The starting design is a nanobody modelled with all three CDR loops against a helix-turn-helix domain protein. Every structure and binding outcome here is computed, and none is measured.

Target: MTNKEQFLFSALDLFKDMIKNGECSKQDINYFCDFSKRELDNRGASVGKKQWLTKEDASEMLGVSTSTFDRYVLKGGLPRGKKILGQKSLVWKREQVEQCKMLMLLKAK

Starting nanobody: QVQLQESGGGLVQPGGSLRLSCAASGTDSFLFFLGWYRQAPGKERELVASIDGDDSTRYAESVEGRFTISRDNVKNTLYLQMNSLKPEDTAMYYCRDYFTNSWGQGTQVTVSS

In silico complex, binder last:
Amino acid sequence: MTNKEQFLFSALDLFKDMIKNGECSKQDINYFCDFSKRELDNRGASVGKKQWLTKEDASEMLGVSTSTFDRYVLKGGLPRGKKILGQKSLVWKREQVEQCKMLMLLKAK
Amino acid sequence: QVQLQESGGGLVQPGGSLRLSCAASGTDSFLFFLGWYRQAPGKERELVASIDGDDSTRYAESVEGRFTISRDNVKNTLYLQMNSLKPEDTAMYYCRDYFTNSWGQGTQVTVSS
């Protein structure tokens, strides 16, 4: 079982709980479905999108301030940024940030 | 990969306290969204408490006010402080990392006189 499939099993458990508790809007369903399609699509997914995000881009994707983003990284709630060739600042994998966003959504009541 | 190991279970009298620990290790471990689950014999595994990267917590109604989830990211350890234990809290307790869908092996908690 792939890492993406393992993550989806976690997300499905949380999504089931949202449905059982009556906390699942139509918008939540659509977002979960779109996310699941992207995670299972091994071809063409994320074409034309940057695979490495700056702190600013990752923070915007998560809907948090850069100070909050820094606190998450400091607390170990997000991976440390990576230094890659040709980049002046630390970067984060889009895939990991998108997975973190999904978990944040699924925790909401 | 993340590897999880629970400890701190045992036999305790009703009204007593226990503190469970879950040590995390691995080359890419980070502790963004974690939970404690429990499973009594013949029952489904149920969520007891969860904590996210912003330290926001959620508890099952049956344990709210009695149990406290916390973590120490320097030690990569998740905790469950269990107070005012009742016989119905008797179960195998598991920690879970949602990001990797990793589970520990479990630690037994038994509450009886």

Numbering is sequential along each chain, not by an antibody scheme. In CDR1, Phe32 and Phe33 cover a largely hydrophobic patch around target Leu14, Leu103 and Met104. CDR2 forms salt bridges from Asp52, Asp55 and Arg58 to target Lys107, Lys75 and Glu23, respectively. In CDR3, Arg96 pairs with target Asp13, while Tyr98 lies against target Ser10 and Leu14. This design is our first incumbent.

Round 1 changes arginine 96 to lysine and tyrosine 98 to proline, and is predicted to weaken binding greatly. No reliable pose emerges. Lysine may pair less well with target Asp13, and proline may disturb the backbone hydrogen bond to target Ser10.

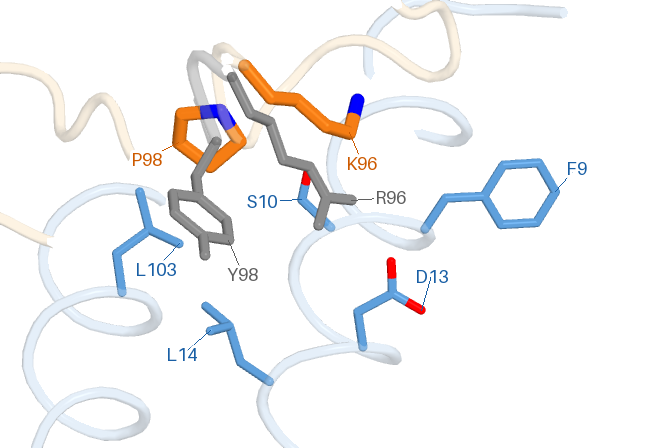
Tyrosine 98 to proline and arginine 96 to lysine, overlaid on the earlier pose, with old side chains gray, new ones orange, and target residues including Ser10 and Asp13 blue. These views use one predicted model apiece and draw its polar contacts as dashes; only those that persist from model to model count as bonds in the text.

Round 2 changes phenylalanine 30 to histidine, aspartate 54 to phenylalanine, arginine 58 to lysine and tyrosine 98 to phenylalanine. The set is predicted to strengthen binding and becomes the incumbent. Where Phe30 only touched target Pro79, His30 adds hydrogen bonds to the target backbone at Gly76 and Leu78. Phe54 reaches beyond target Tyr72 to Leu78 and Met104, nonpolar neighbours that should suit a ring better than a charge. Lys58 keeps the salt bridge, and Phe98 gains target Leu103. No single mutation can take the credit.

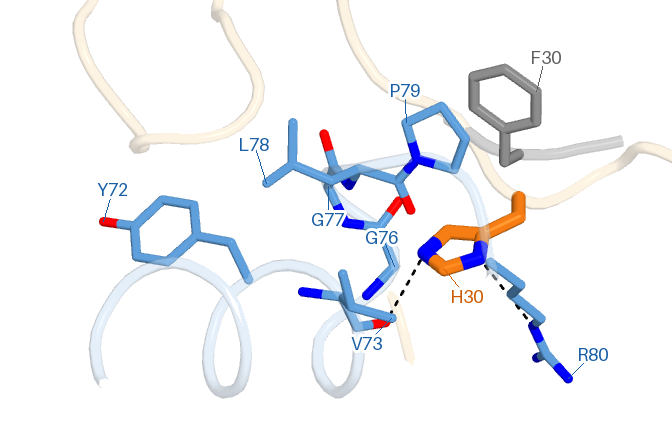
Phenylalanine 30 to histidine, beside target Gly76, Leu78 and Pro79.

Round 3 changes histidine 30 to phenylalanine, phenylalanine 33 to valine, aspartate 55 to glycine and phenylalanine 98 to histidine. Binding is predicted to weaken sharply, and the pose is uncertain. Replacing both phenylalanines that cover target Leu14 and Leu103 is one plausible cause.

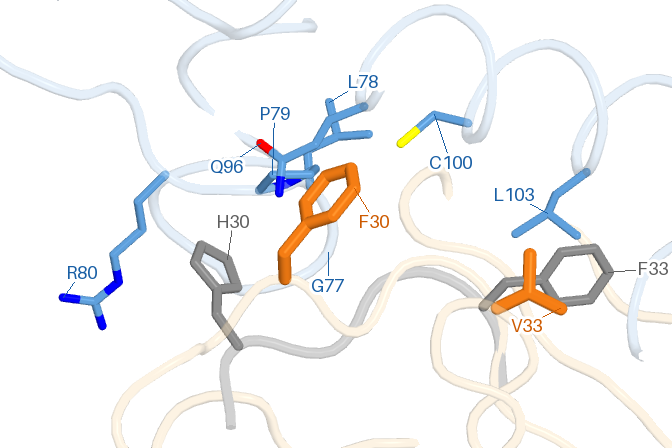
Histidine 30 to phenylalanine and phenylalanine 33 to valine, overlaid on the earlier pose near target Pro79 and Leu103.

Round 4, leucine 31 to phenylalanine with phenylalanine 98 to asparagine, is predicted to weaken binding greatly. The nanobody cannot be placed reliably. Leu31 only grazed target Gly76 and Gly77, where a ring may not fit, and polar asparagine is probably a poor partner for target Leu14 and Leu103.

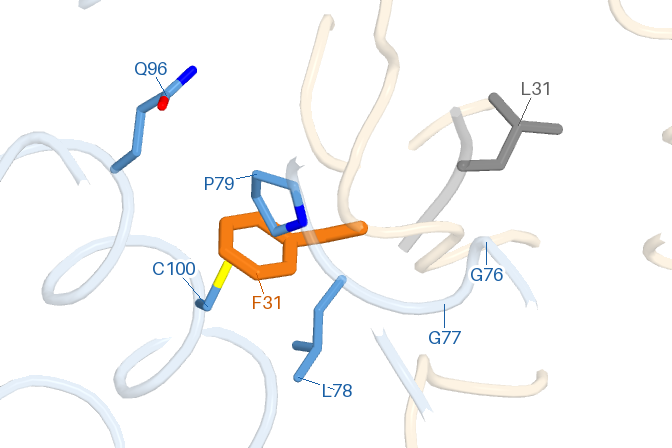
Leucine 31 to phenylalanine, overlaid on the earlier pose near target Gly76 and Gly77.

Round 5 changes serine 29 to phenylalanine and leucine 31 to glycine. The pair is predicted to strengthen binding and is carried forward. The contacts do not explain why: residue 29 has no lasting partner before or after, Gly31 just brushes target Gly77, and His30 loses its hydrogen bond to target Leu78.

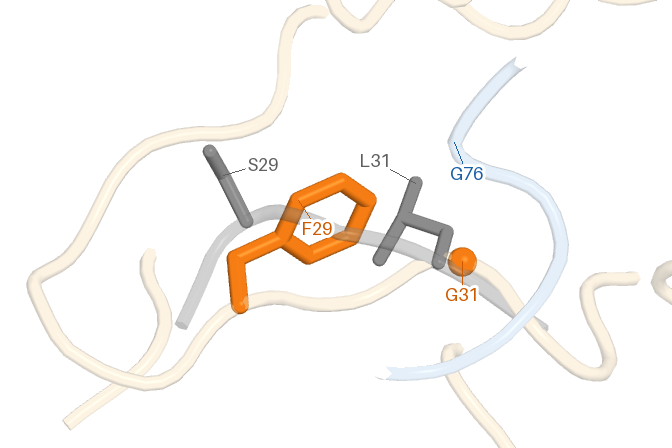
Leucine 31 to glycine and serine 29 to phenylalanine, with target Gly76.

Round 6 changes aspartate 52 to glutamine and aspartate 97 to threonine, and predicted binding weakens severely. Asp52 rested on target Lys107, while Asp97 hardly met target Ser10. Losing negative charge beside the lysine may matter, but there is no dependable pose to check.

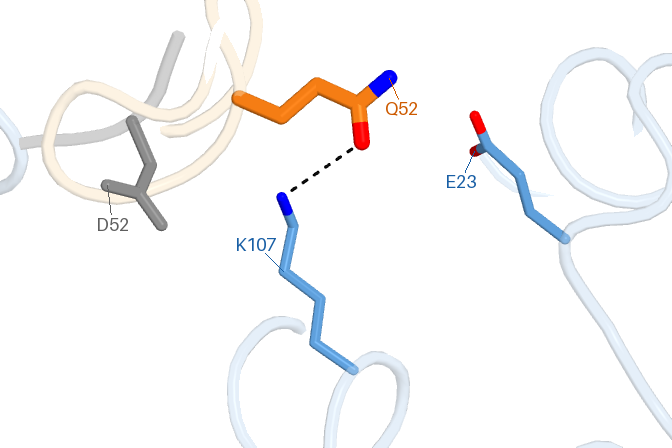
Aspartate 52 to glutamine, with target Glu23 and Lys107.

Round 7, aspartate 55 to glycine with phenylalanine 99 to tryptophan, is predicted to leave binding about the same, so the incumbent stays. The salt bridge to target Lys75 disappears, while the larger ring adds target Phe7 and Pro79 and a hydrogen bond to target Gln99. Gain and loss may cancel.

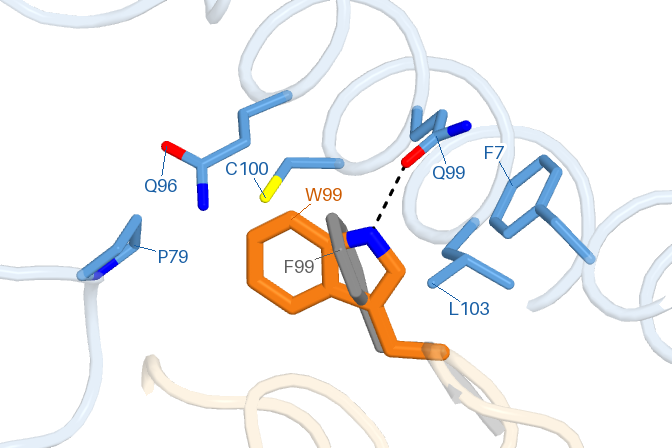
Phenylalanine 99 to tryptophan, among target Phe7, Pro79 and Gln99.

Round 8 changes phenylalanine 32 to tyrosine, phenylalanine 54 to leucine, serine 56 to leucine and threonine 57 to serine. Together they are predicted to weaken binding greatly. Tyr32 leaves target Cys100, Leu103 and Met104 for the loop around Gly77, perhaps because its hydroxyl resists burial. Leu54 gives up most of the target pocket that Phe54 fills, formed by Leu62, Val64, Thr68, Tyr72, Leu78 and Met104. Leu56 loses serine's hydrogen bond to target Lys107.

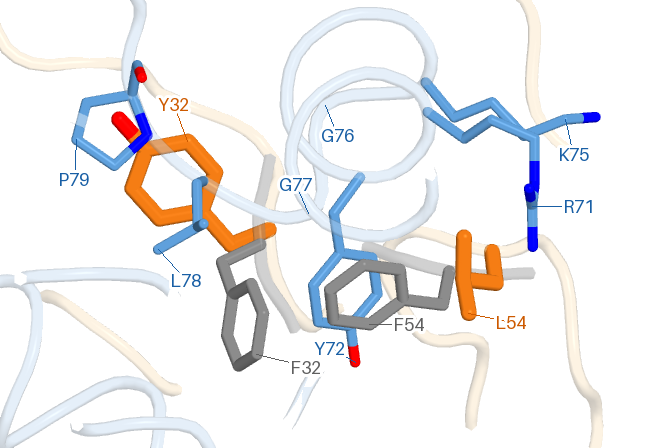
Phenylalanine 32 to tyrosine and phenylalanine 54 to leucine, near target Tyr72 and Gly77.

Round 9 changes phenylalanine 54 to proline, aspartate 55 to glycine, lysine 58 to asparagine and phenylalanine 99 to leucine. Predicted binding is far weaker, with no settled pose. CDR2 surrenders its pocket-filling ring and its charged partners for target Lys75 and Glu23, which probably contributes.

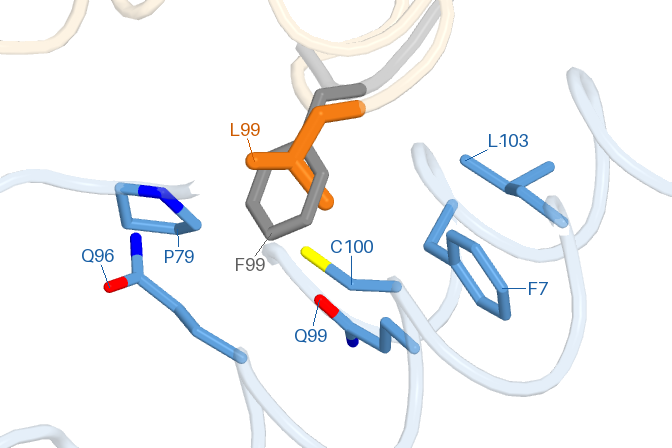
Phenylalanine 99 to leucine, near target Gln96, Gln99 and Cys100.

Round 10 returns histidine 30 to phenylalanine and phenylalanine 54 to aspartate, and is predicted to weaken binding sharply. Placement is uncertain. His30 only skims target Pro79 in this incumbent, so suspicion falls on putting a charge at the hydrophobic pocket.

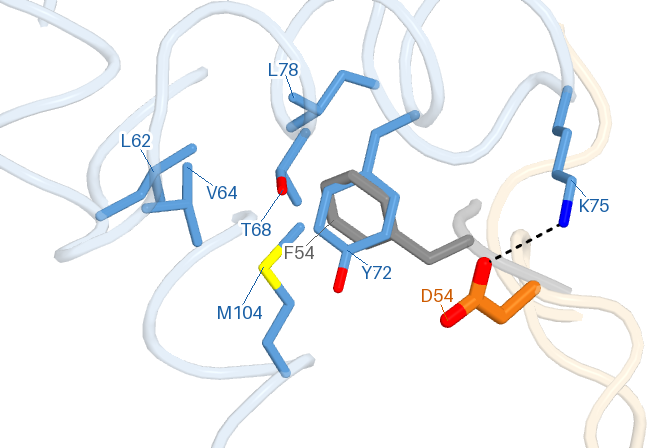
Phenylalanine 54 to aspartate, with target Tyr72, Leu78 and Met104.

Round 11, phenylalanine 54 to isoleucine with phenylalanine 98 to tyrosine, is predicted to weaken binding. Tyr98 keeps the same partners, but Ile54 no longer reaches target Leu62, Val64 or Thr68, and the binder's Phe32 slips off target Leu103 and Met104. The pocket seems to reward size as well as hydrophobicity.

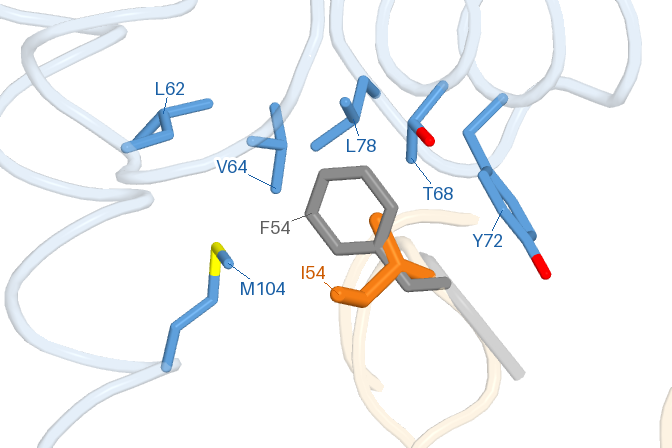
Phenylalanine 54 to isoleucine, with target Leu62, Val64 and Tyr72.

Round 12 changes phenylalanine 33 to glutamine and aspartate 55 to proline. Binding is predicted to weaken greatly, and the nanobody sits differently. Polar Gln33 does not reproduce the ring's packing against target Leu14, Leu103 and Lys107, and Pro55 cannot form the salt bridge to target Lys75.

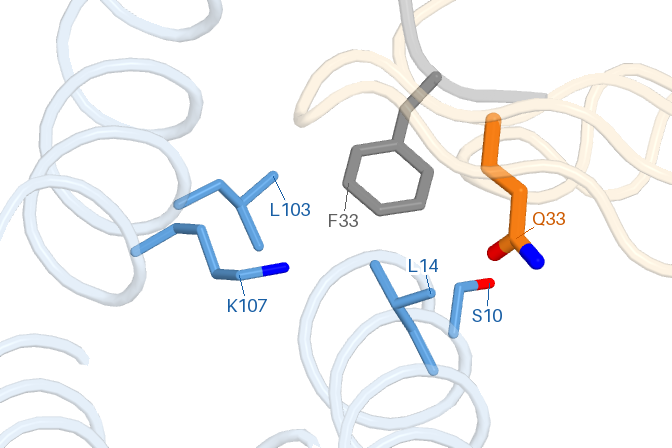
Phenylalanine 33 to glutamine, with target Leu14, Leu103 and Lys107.

Round 13 changes phenylalanine 33 to threonine, phenylalanine 54 to valine, lysine 58 to tyrosine and phenylalanine 99 to tyrosine. This is predicted to weaken binding severely, leaving no trustworthy pose. The short side chains at 33 and 54 probably leave hydrophobic surface uncovered, and tyrosine offers target Glu23 no charge.

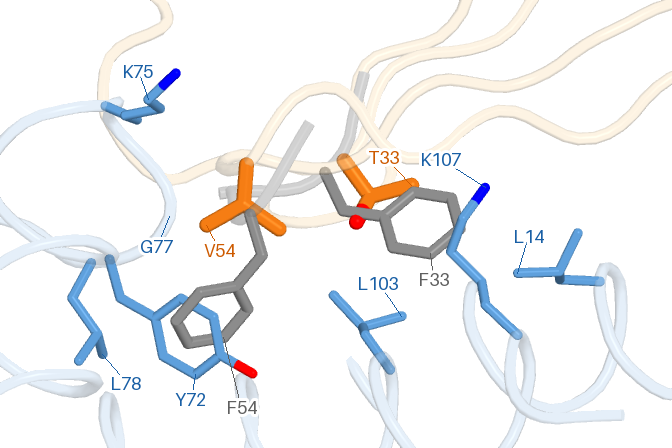
Phenylalanine 54 to valine and phenylalanine 33 to threonine, with target Leu14, Tyr72 and Leu103.

Round 14, aspartate 52 to glutamate with phenylalanine 99 to proline, is predicted to weaken binding greatly. Glu52 still meets target Lys107, but Pro99 trades target Gln96, Gln99 and Cys100 for Leu103, and Phe54 loses target Val64 and Thr68. The longer acid or the rigid proline may displace the loops.

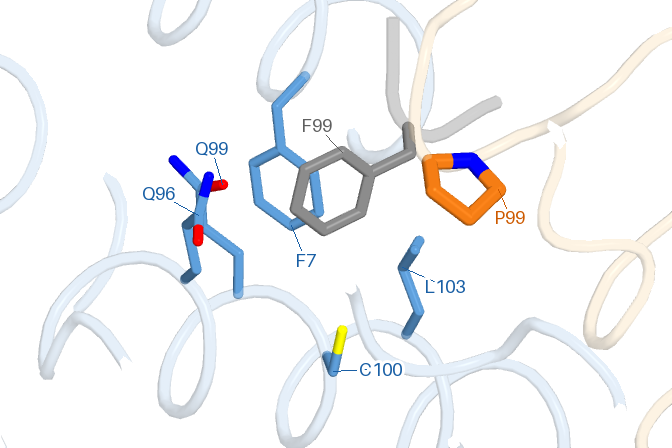
Phenylalanine 99 to proline, near target Cys100 and Leu103.

Round 15 changes phenylalanine 54 to threonine and arginine 96 to phenylalanine, and modelled binding weakens steeply. The pose is unresolved, but threonine probably underfills the pocket, and phenylalanine cannot make the salt bridge to target Asp13.

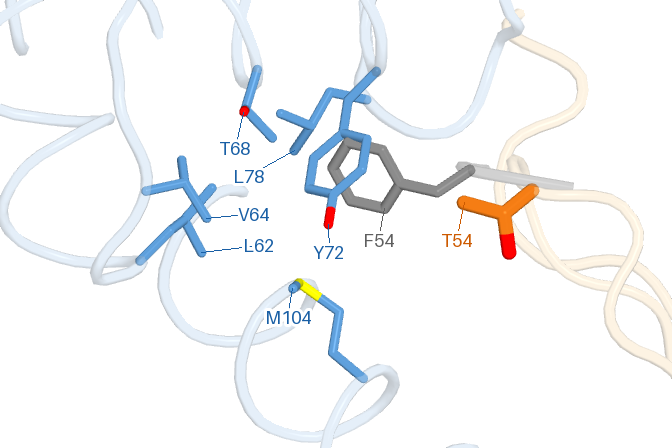
Phenylalanine 54 to threonine, with target Val64, Tyr72 and Met104.

Round 16, serine 56 to arginine with arginine 96 to lysine, is predicted to weaken binding greatly. Lys96 keeps the salt bridge to target Asp13 but loses the packing against it, and Arg56 bonds to target Lys107 through its own backbone. These modest shifts hardly explain so large a drop.

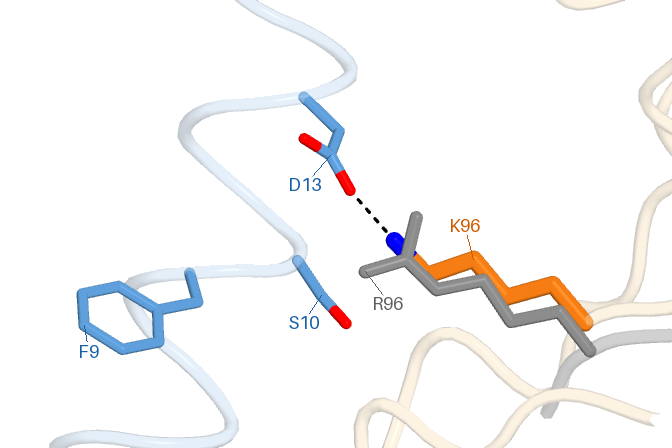
Arginine 96 to lysine, beside target Ser10 and Asp13.

Round 17 changes phenylalanine 32 to threonine, glycine 53 to valine, aspartate 55 to tyrosine and arginine 96 to glutamine. Binding is predicted to weaken sharply, with no clear placement. The ring against target Leu103 and two salt-bridging charges go at once, and valine may crowd target Tyr72 and Gly77.

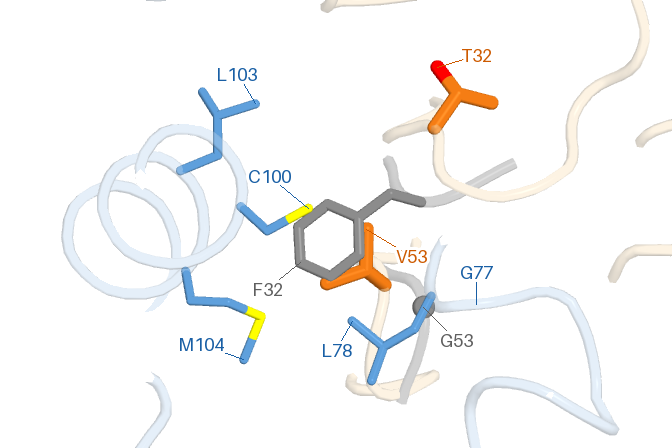
Glycine 53 to valine and phenylalanine 32 to threonine, with target Gly77, Leu103 and Met104.

Round 18 changes lysine 58 to arginine and phenylalanine 99 to threonine. The pair is predicted to strengthen binding and is kept. Arg58 preserves the salt bridge to target Glu23 and the hydrogen bond to the backbone of target Lys109, while Thr99 makes only glancing contact. The binder's His30 gains a hydrogen bond to the target backbone at Gly77 and packing against Leu78, so the benefit may be indirect.

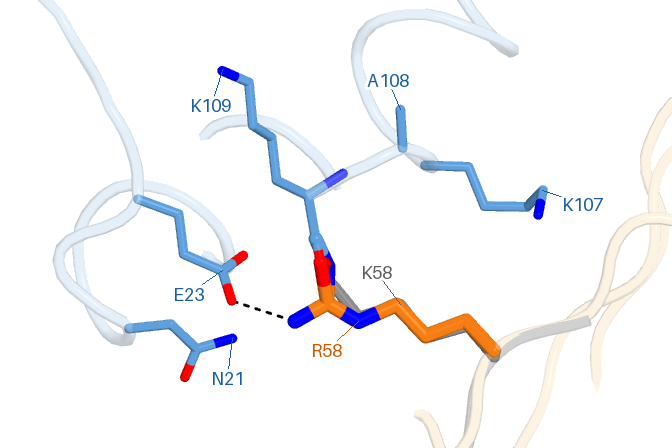
Lysine 58 to arginine, beside target Glu23 and Lys109.

This incumbent is the best design overall, with a confidently modelled interface and much stronger predicted binding than the start. It differs from the start by Phe29, His30, Gly31, Phe54, Phe98 and Thr99.

Final nanobody: QVQLQESGGGLVQPGGSLRLSCAASGTDFHGFFLGWYRQAPGKERELVASIDGFDSTRYAESVEGRFTISRDNVKNTLYLQMNSLKPEDTAMYYCRDFTTNSWGQGTQVTVSS

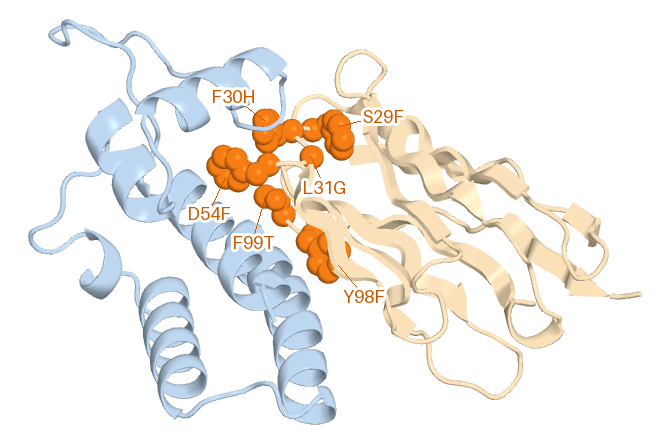
The final complex, with the target pale blue, the binder pale orange and side chains that differ from the start as orange spheres.

The predictions favor a binder built around phenylalanines: Phe32 on target Leu78, Cys100, Leu103 and Met104, Phe33 and Phe98 over target Leu14 and Leu103, and Phe54 in the pocket beside target Tyr72. Around this core they favor complementary charges, with Arg96 facing target Asp13, Arg58 facing target Glu23, and Asp52 and Asp55 near target Lys107 and Lys75. The binder's His30, Ser56, Asn73 and Asn101 supply hydrogen bonds, while positions 31 and 99 can be small.

They disfavor smaller or more polar replacements for the core rings, prolines in the contacting loops, and replacing Arg96, even with lysine. Because every round combines mutations, each of these preferences is an inference from the pattern across designs.